The target was a TfoX/Sxy family transcriptional regulator of competence genes from Cocleimonas, possibly just one domain of it, and the binder was a nanobody of 122 residues.

Target sequence: MSVSAEYLAYIQDLLCDVPDVSVKAFFGGKSLRSRYRVSPEGEYQEQLEEIQFAMIIDDVLYFVVDDQSRPKYETLGMTPFEYEKKTGTVKVRKFYTAPESCFEDQDVMHEWAKEALQAASRSQ

Starting nanobody: QVQLQESGGGLVQAGGSLRLSCAASGTIGSIYFMGWYRQAPGKEREFVATITRRGRTRYADSVKGRFTISRDNAKNTVYLQMNSLKPEDTAVYYCAVGVLIPGGGGRFRQYWGQGTQVTVSS

Modelled complex:
């Protein structure tokens, strides 16, 4: 239930093209946030409040999704964050694993992170 | 599989300098960060410095300002310039690399070199 310093530095490096990324504690992991929203046209727009677009739990990166973006994740085989309760497994459908291609190419990571921020922007 | 070869260790007087090098070979392309750790006699291995592919660096407080990490991505080689060495820097220095696990969802495996001895005499 921790995020290693090496993993966090690696993810932050891959997110270098997302403006104003900050990190805060979140449910035994880390929340990744930005003070920029993404418009329907795909433009970064500065705002006063931070928007969470991702999280890291147990060295796994998850992106925020909404009803518009979730089908693409599911078609590619990404899965929601899950945790165990006494009564069974809980799926948190707001957060899906990042596609593996994101970790191989900074431009791919930026594309998916921007879309996640756009999804989060729609839900504000 | 990644193989790591350290070099540049040795004996130096306090106040002196050494430059460590570590070349990575084998299955390539997914080495995203490289770093140095050290282990002194009777102590646990401790973090010294890391550098990401784009050059983001981290340093242990005990070496900040004296050590500089750098990398050459074309050669898959990481360097540690160690200046103003102190007897407490005496340790075996280990190269480490983070390599993405295929199908691992972004997780990576950390590989270690055999280590190179650095001894700083007073």
């Amino acid at each position: 239930m921790s995020v290693s310093a090496e993993y966090l530095a690696y993810i932050q490096d891959l997110l270098c093209d997302v403006p104003d990324v900050s990190v805060k504690a979140f449910f035994g992991g880390k929340s990744l946030r930005s003070r920029y929203r993404v418009s329907p046209e795909g433009e970064y727009q500065e705002q006063l409040e931070e928007i969470q677009f991702a999280m890291i739990i147990d060295d796994v990166l998850y992106f925020v999704v909404d009803d518009q973006s979730r089908p693409k994740y599911e078609t590619l085989g990404m899965t929601p964050f899950e945790y165990e309760k006494k009564t069974g497994t809980v799926k948190v459908r707001k957060f899906y694993t990042a596609p593996e291609s994101c970790f191989e190419d900074q431009d791919v990571m930026h594309e998916w992170a921007k879309e996640a921020l756009q999804a989060a922007s729609r839900s504000q | 599989q990644v193989q790591l070869q350290e070099s540049g260790g040795g004996l130096v007087q306090a106040g002196g300098s050494l430059r460590l090098s570590c070349a990575a070979s084998g299955t390539i392309g997914s080495i995203y960060f490289m770093g140095w750790y050290r282990q002194a006699p009777g102590k646990e291995r401790e973090f010294v410095a890391t550098i990401t592919r784009r050059g983001r660096t981290r340093y242990a407080d005990s070496v900040k300002g004296r050590f500089t990490i750098s990398r050459d991505n074309a050669k898959n080689t990481v360097y540690l310039q160690m200046n103003s060495l102190k007897p407490e820097d005496t340790a075996v220095y280990y190269c480490a690399v983070g390599v993405l696990i295929p199908g691992g969802g972004g997780r990576f495996r950390q590989y270690w070199g055999q280590g190179t001895q650095v001894t700083v005499s007073s």

Numbering runs sequentially along each chain, with no antibody scheme. All structures and effects on binding here are a prediction model's estimates, and none was measured.

The starting design sat along the target's N-terminal helix. From CDR1, Tyr32 lay against the target's Tyr10 and Leu14, and Phe33 against Glu6, which also took a hydrogen bond from framework Tyr37. From CDR2, Thr52 and the backbone of Arg54 hydrogen-bonded to the target's Asp13, while Arg58 rested on Ala5. CDR3 covered the neighbouring surface: Leu100 met the target's Tyr10 and Phe103, the Gly103 backbone bonded to Glu100, Arg107 lay on Val60, and Phe108 touched Tyr7 and Tyr10.

## Design 1: Y32I, R56F, P102R

For the variant with Y32I, R56F and P102R, the predicted verdict was stabilizing for binding. In CDR1, Ile32 kept the contact with the target's Tyr10 but gave up Leu14. In CDR2, Arg56 had only brushed the helix, whereas Phe56 settled against Ala9 and Asp13, plausibly because a flat ring covers a small alanine well. Position 102 in CDR3 stayed marginal to the target's Glu100. The gain could not be assigned to one mutation, and all three entered the baseline.

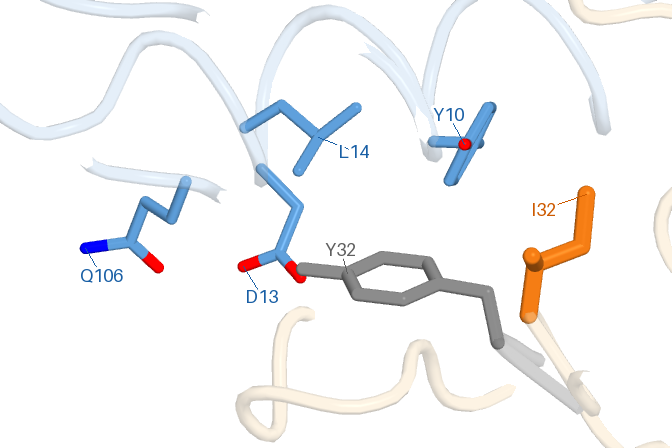
Y32I near the target's Tyr10, Asp13 and Leu14, with the old side chain gray, the new one orange and target residues blue. Only one of the repeated predictions is pictured each time, with dashes for its possible hydrogen bonds; the text goes by what most predictions agree on, which may be fewer bonds.

## Design 2: Q110R

Put simply, Q110R left the binder predicted to stick about as tightly as before. Gln110 in CDR3 had no steady partner, while Arg110 formed a salt bridge with the target's Glu6, and the binder's Gly106 backbone gained a hydrogen bond to Tyr7. The charge pair may have done little more than repay the cost of shedding water. The baseline stayed.

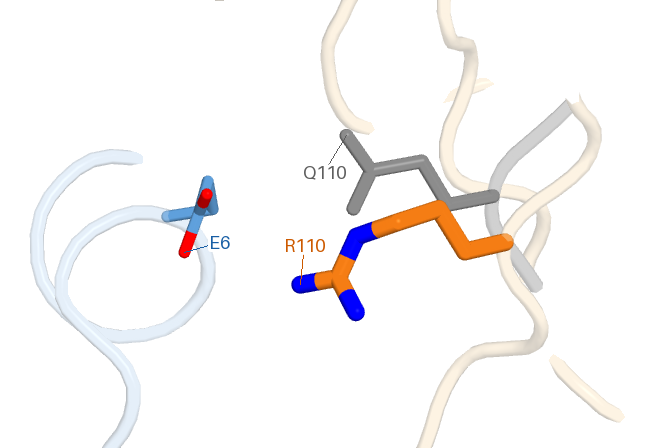
Q110R beside the target's Glu6.

## Design 3: S30N, F56H, G104L

S30N, F56H and G104L together seemed to hurt predicted binding badly. No reliable pose emerged, so there were no new contacts to read. Ser30 and Gly104 had only skimmed the target's Glu104 and Glu100, respectively. Histidine may have covered Ala9 less well than phenylalanine, or leucine may have restricted a loop that needed glycine, but the causes could not be separated. None was kept.

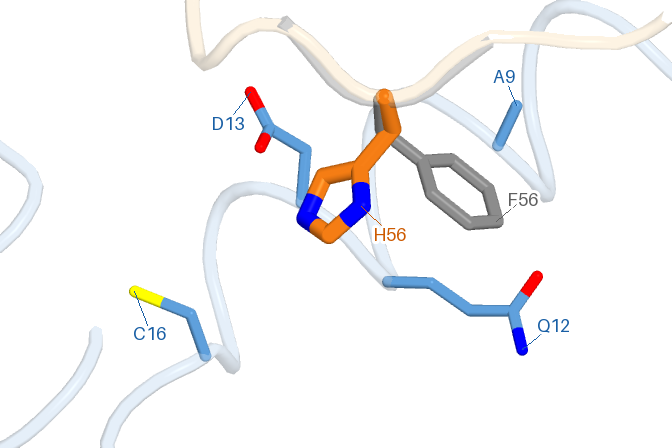
F56H laid onto the earlier design's pose, near the target's Ala9, Gln12, Asp13 and Cys16.

## Design 4: R54Y, L100M, F108M

With R54Y, L100M and F108M, the complex was expected to form less readily. Arg54 had lain against the target's Asp13 and Gln106; Tyr54 moved to Tyr10 and Leu14, losing the backbone bond to Asp13. Met100 still met the target's Phe103, and Met108 kept Tyr7 and added Asp59, but the binder's Gly105 lost its bond to Glu100. The new packing apparently did not make up for the lost anchors, and the baseline stood.

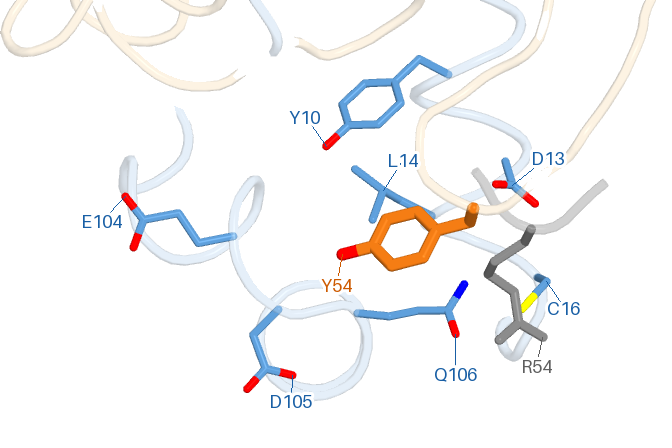
R54Y among the target's Tyr10, Asp13, Leu14 and Gln106.

## Design 5: S30R

The binder with S30R roughly matched the baseline in predicted binding. The longer CDR1 side chain came to rest on the target's Glu104, which serine had hardly reached. Despite the opposite charges, no salt bridge appeared, and the mutation was not retained.

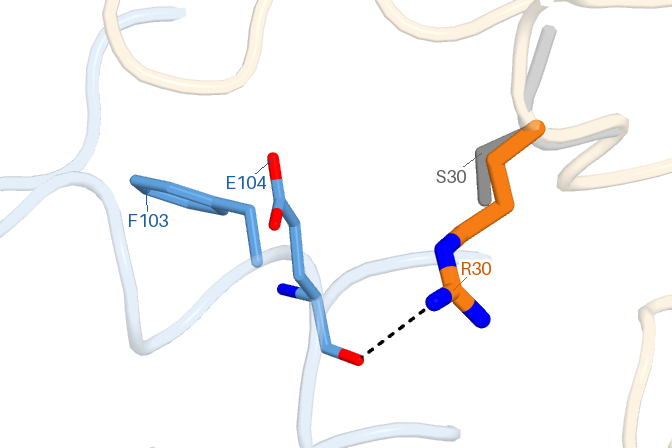
S30R near the target's Phe103 and Glu104.

## Design 6: S30K, T52Y, F108R

Given S30K, T52Y and F108R, the binder was predicted to bind far less strongly. The model found no pose it could trust. Thr52 had fitted against the target's Ala9 and hydrogen-bonded to Asp13, where a tyrosine may simply have been too large. Arg108 also replaced a ring lying on Tyr7 with a charge. Both were more plausible culprits than peripheral Lys30, though neither was isolated, and the set was dropped.

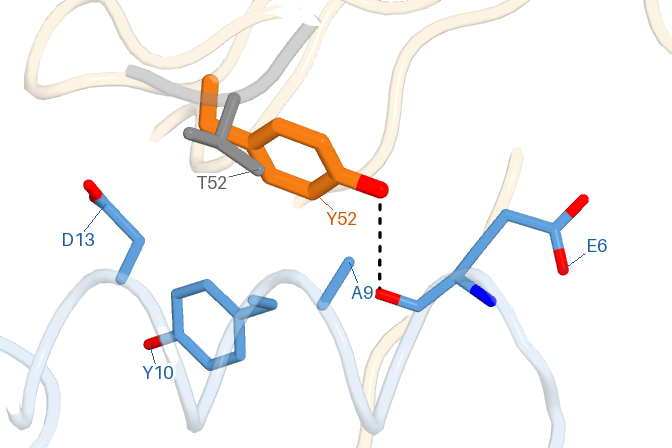
T52Y facing the target's Glu6, Ala9, Tyr10 and Asp13.

## Design 7: R54T

The computed verdict on R54T was stabilizing for binding. Arg54's contacts with the target's Asp13 and Gln106 gave way to threonine resting on Asp105. Elsewhere, the binder's Phe33 moved from Glu6 to Tyr10, Phe56 reached Cys16, and Arg58 met Asp13, while the hydrogen bonds from Tyr37 and Thr52 were lost. A smaller residue may have let CDR2 seat differently, although these trades did not clearly explain the gain. This became the baseline.

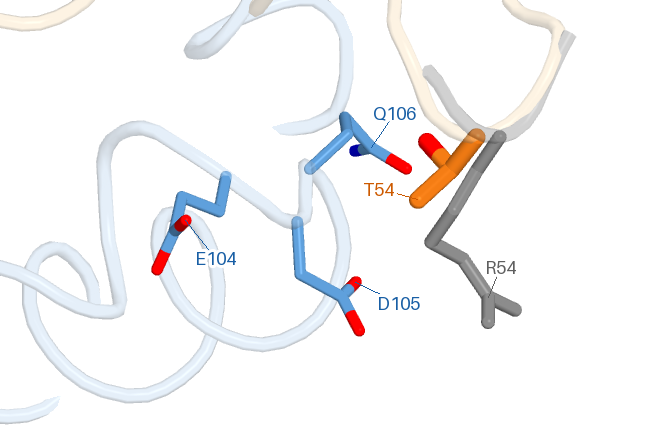
R54T, with the old binder laid onto the new pose, near the target's Glu104, Asp105 and Gln106.

## Design 8: T54R, F108Y, Q110R

In short, T54R, F108Y and Q110R left the modelled grip about as tight as before. The pose shifted. Arg54 formed a salt bridge with the target's Asp13, and Arg110 one with Glu6. Phe108 had touched Glu6, Tyr7 and Tyr10; Tyr108 kept Tyr7 and hydrogen-bonded to Ser4 and Asp59 in the target's loops. Meanwhile the binder's Ser30 and Arg53 lost their bonds to Glu104. Gains and losses seemed to cancel, and the baseline was unchanged.

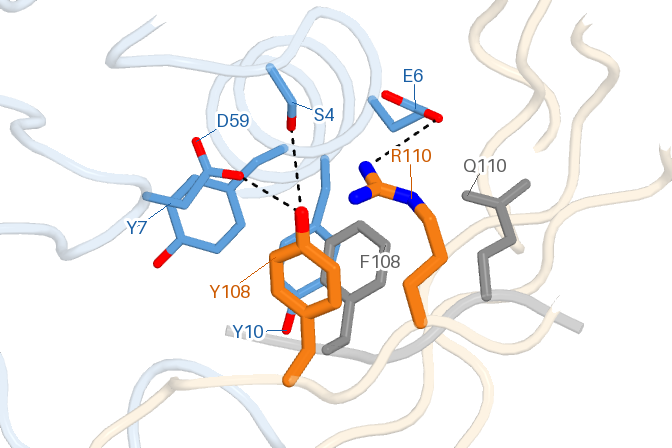
F108Y and Q110R near the target's Ser4, Glu6, Tyr7 and Asp59.

## Design 9: F108Y

On its own, F108Y appeared to do great harm to predicted binding. Tyr108 again bonded to the target's Ser4 and Asp59, and again the pose shifted. The ring left Glu6 and Tyr10, the binder's Phe33 also left Tyr10, and Phe56 came off Asp13 and Cys16. Hydrogen bonds from Tyr37 and Thr52 returned, but apparently could not offset that lost packing. Comparison with design 8 suggested that this tyrosine depended on its accompanying mutations. It was not adopted here.

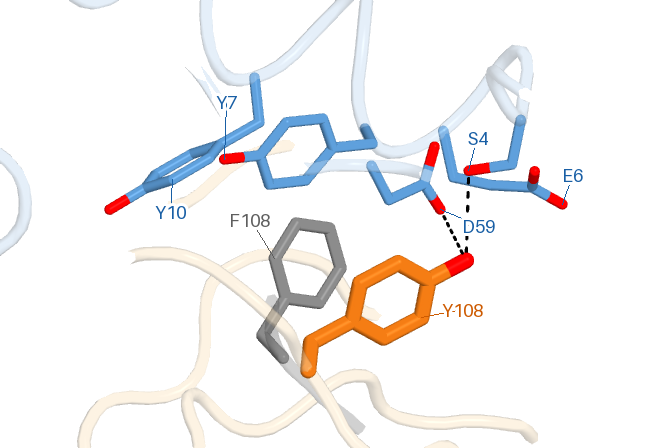
F108Y among the target's Ser4, Glu6, Tyr7, Tyr10 and Asp59.

## Design 10: R58V, F108Y, Q110R

Once the binder carried R58V, F108Y and Q110R, its complex was expected to form more readily. Val58 gave up arginine's salt bridge with the target's Asp13 and only grazed Ala9. The pose shifted, with Tyr108 bonding to Ser4 and Asp59, and Phe33, Tyr37 and Arg110 gathering around Glu6.

Both designs in which Tyr108 was tolerated also contained Arg110, so its salt bridge may have supported the shifted pose. Removing Arg58 may have eased the move too, but this was never tested alone. All three mutations were carried forward.

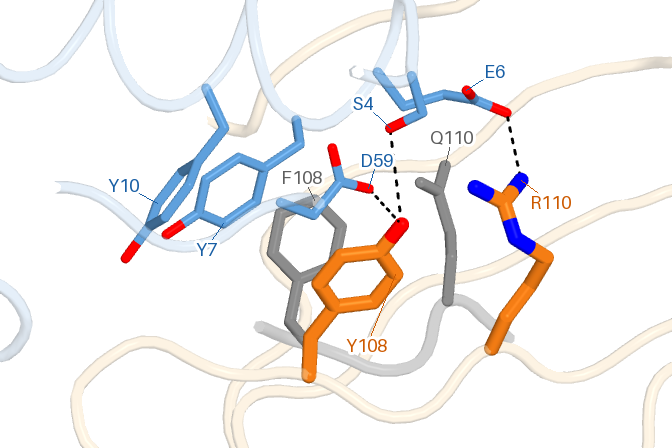
F108Y and Q110R with the target's Ser4, Glu6, Tyr7 and Asp59.

## Design 11: R102K, R107A, Y108T

The binder with R102K, R107A and Y108T fell far short of the baseline in predicted binding. Lys102 stayed as marginal as arginine had been, but Ala107 lost the contact with the target's Val60. Thr108 still touched Tyr7 without bonding to Ser4 or Asp59, and the binder's Gly104 and Gly105 let go of Glu100. Shortening two contacting side chains probably left CDR3 poorly supported, and the baseline was retained.

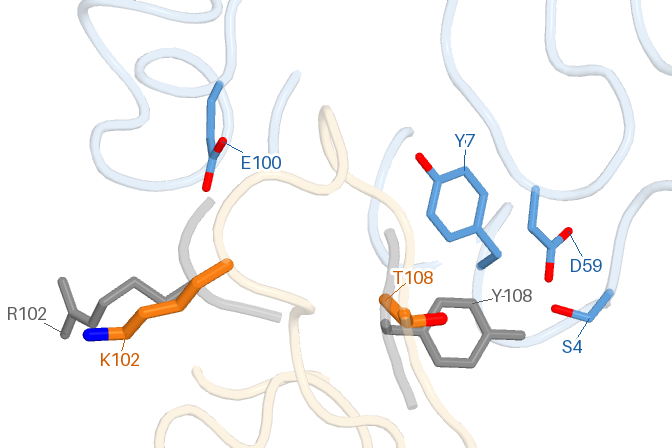
Y108T and R102K with the target's Ser4, Tyr7, Asp59 and Glu100.

## Design 12: R109E

After R109E, the binder was expected to bind about as strongly. Neither residue at this CDR3 position made steady contact with the target, which probably explained why even a charge reversal mattered so little. Arg109 stayed.

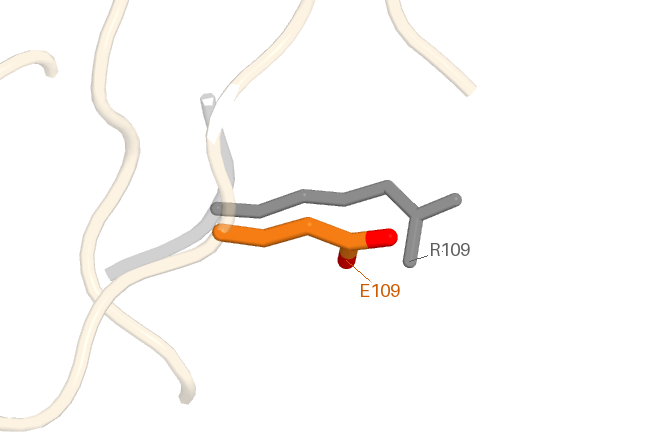
R109E, with no target residue close enough to be drawn.

## Design 13: S30R

For S30R on the newer baseline, the modelled verdict was neutral for binding. Ser30 now had no steady partner, and arginine only brushed the target's Phe103 and Glu104. As in design 5, reaching toward this edge brought no clear benefit, and serine remained.

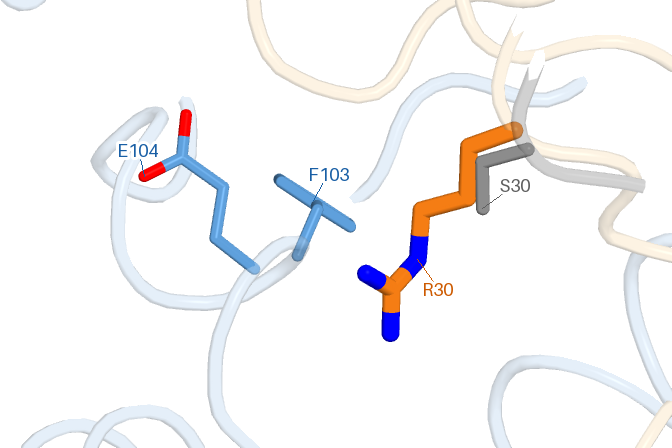
S30R alongside the target's Phe103 and Glu104.

## Design 14: G103D

Simply put, G103D left the binder predicted to hold on about as tightly. Asp103 preserved the backbone hydrogen bond to the target's Glu100, while placing a like charge nearby. Any repulsion seemed tolerable, perhaps because the bond did not involve the side chain. The baseline kept glycine.

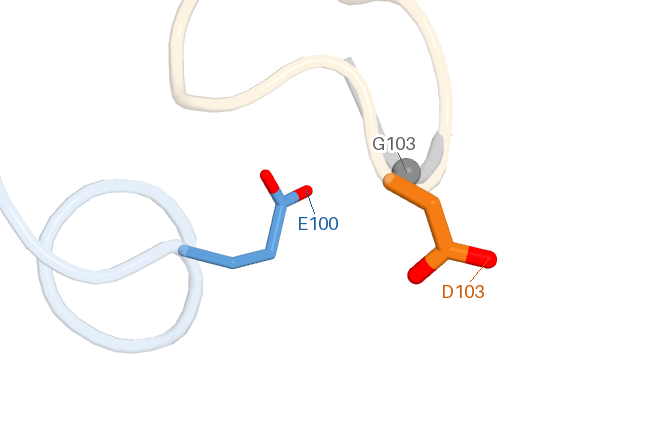
G103D next to the target's Glu100.

## Design 15: F33Y, T54R, G105E

F33Y, T54R and G105E looked harmful to predicted binding. Tyr33 lay on the target's Glu6 as phenylalanine had. Arg54 gained a hydrogen bond to Gln106 but lost the one threonine now made to Asp13. Glu105 met Met78 and bonded to Thr97, at the expense of glycine's backbone bond to Glu100. Either exchange could have been costly, and none of the mutations was kept.

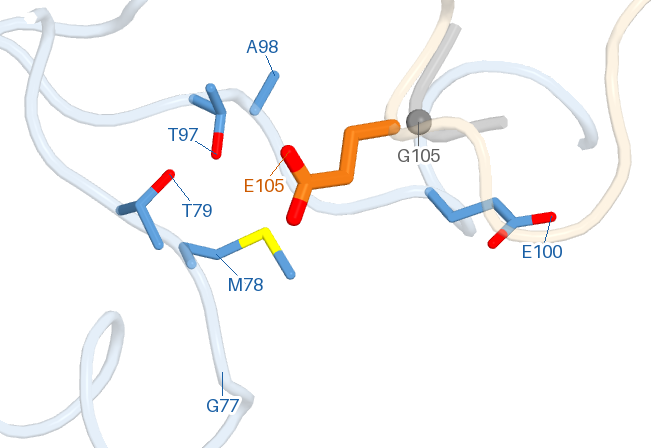
G105E near the target's Met78, Thr97, Ala98 and Glu100.

## Design 16: I101L

With I101L, the complex was predicted to form more readily. Ile101 had scarcely reached the target's Glu100, and Leu101 made no steady contact, so the effect was probably indirect. The binder's Gly104 and Gly105 released Glu100, and Tyr108 lost its bond to Ser4. Instead, Gly105 hydrogen-bonded to Tyr7 and paired backbone to backbone with the target's Leu61 and Ala98. Leucine, which branches farther from the main chain than isoleucine, may have let CDR3 take this shape. It joined the baseline.

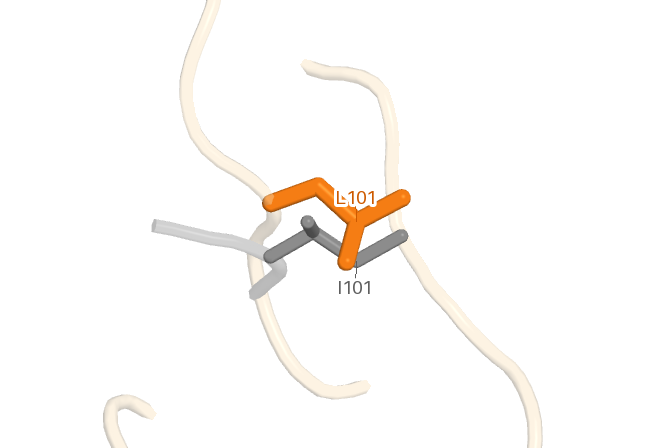
I101L, with no target residue near enough to show.

## Design 17: I32Y

The binder with I32Y underperformed the baseline in predicted binding. Tyr32 lay against the target's Tyr10 as isoleucine had, and added a hydrogen bond to the backbone of Phe103. Phe33 also reached Tyr10, but the binder's Gly106 lost its bond to Tyr7. The larger ring may have disturbed the seating of CDR3, and isoleucine was kept.

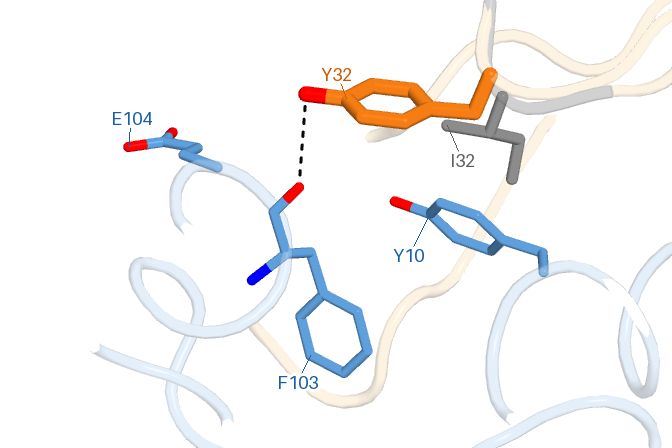
I32Y near the target's Tyr10, Phe103 and Glu104.

## The resulting design

Design 16 was the best overall, carrying Y32I, R54T, R56F, R58V, I101L, P102R, F108Y and Q110R. It was predicted to bind far better than the start, with a confidently modelled interface.

Final nanobody: QVQLQESGGGLVQAGGSLRLSCAASGTIGSIIFMGWYRQAPGKEREFVATITRTGFTVYADSVKGRFTISRDNAKNTVYLQMNSLKPEDTAVYYCAVGVLLRGGGGRYRRYWGQGTQVTVSS

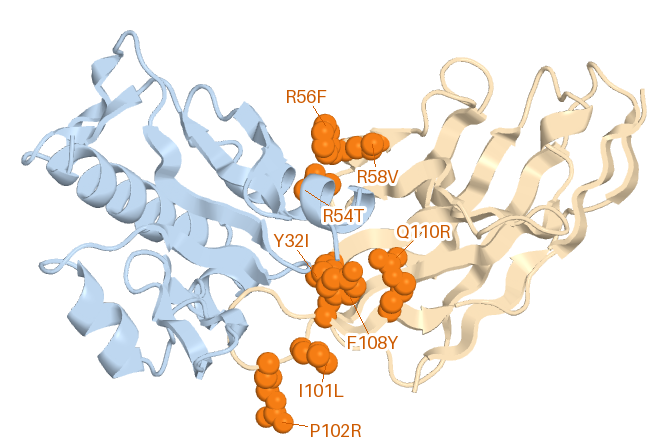
The whole final complex, with the target pale blue, the binder pale orange and side chains that differ from the start as orange spheres.

## What the target wanted

The predictions favored close coverage of the target's N-terminal helix. That meant compact, hydrophobic Ile32 against Tyr10, a ring at binder position 56 over Ala9, and small hydroxyl side chains at 52 and 54 bonding to Asp13. The target's Glu6 was held by Phe33, Phe47 and Thr50, with a hydrogen bond from Tyr37 and a salt bridge from Arg110.

In CDR3, they favored Leu100 against the target's Phe103, leucine at 101, and a glycine-rich tip offering its backbone to Tyr7, Leu61, Ala98 and Glu100. The long Arg107 covered Val60, while Tyr108 lay on Tyr7 and bonded to Asp59, though that tyrosine paid off only together with Val58 and Arg110.

The predictions argued against tyrosine at 32 and against introducing Tyr108 alone. Less certainly, since these changes came in groups, they disfavored bulk at 52 and 54, side chains at 104 and 105, and shortening 107 and 108. Charge changes at 30, 103 and 109 did little by themselves. An added hydrogen bond or salt bridge was a poor guide to predicted binding unless the rest of the interface stayed well seated.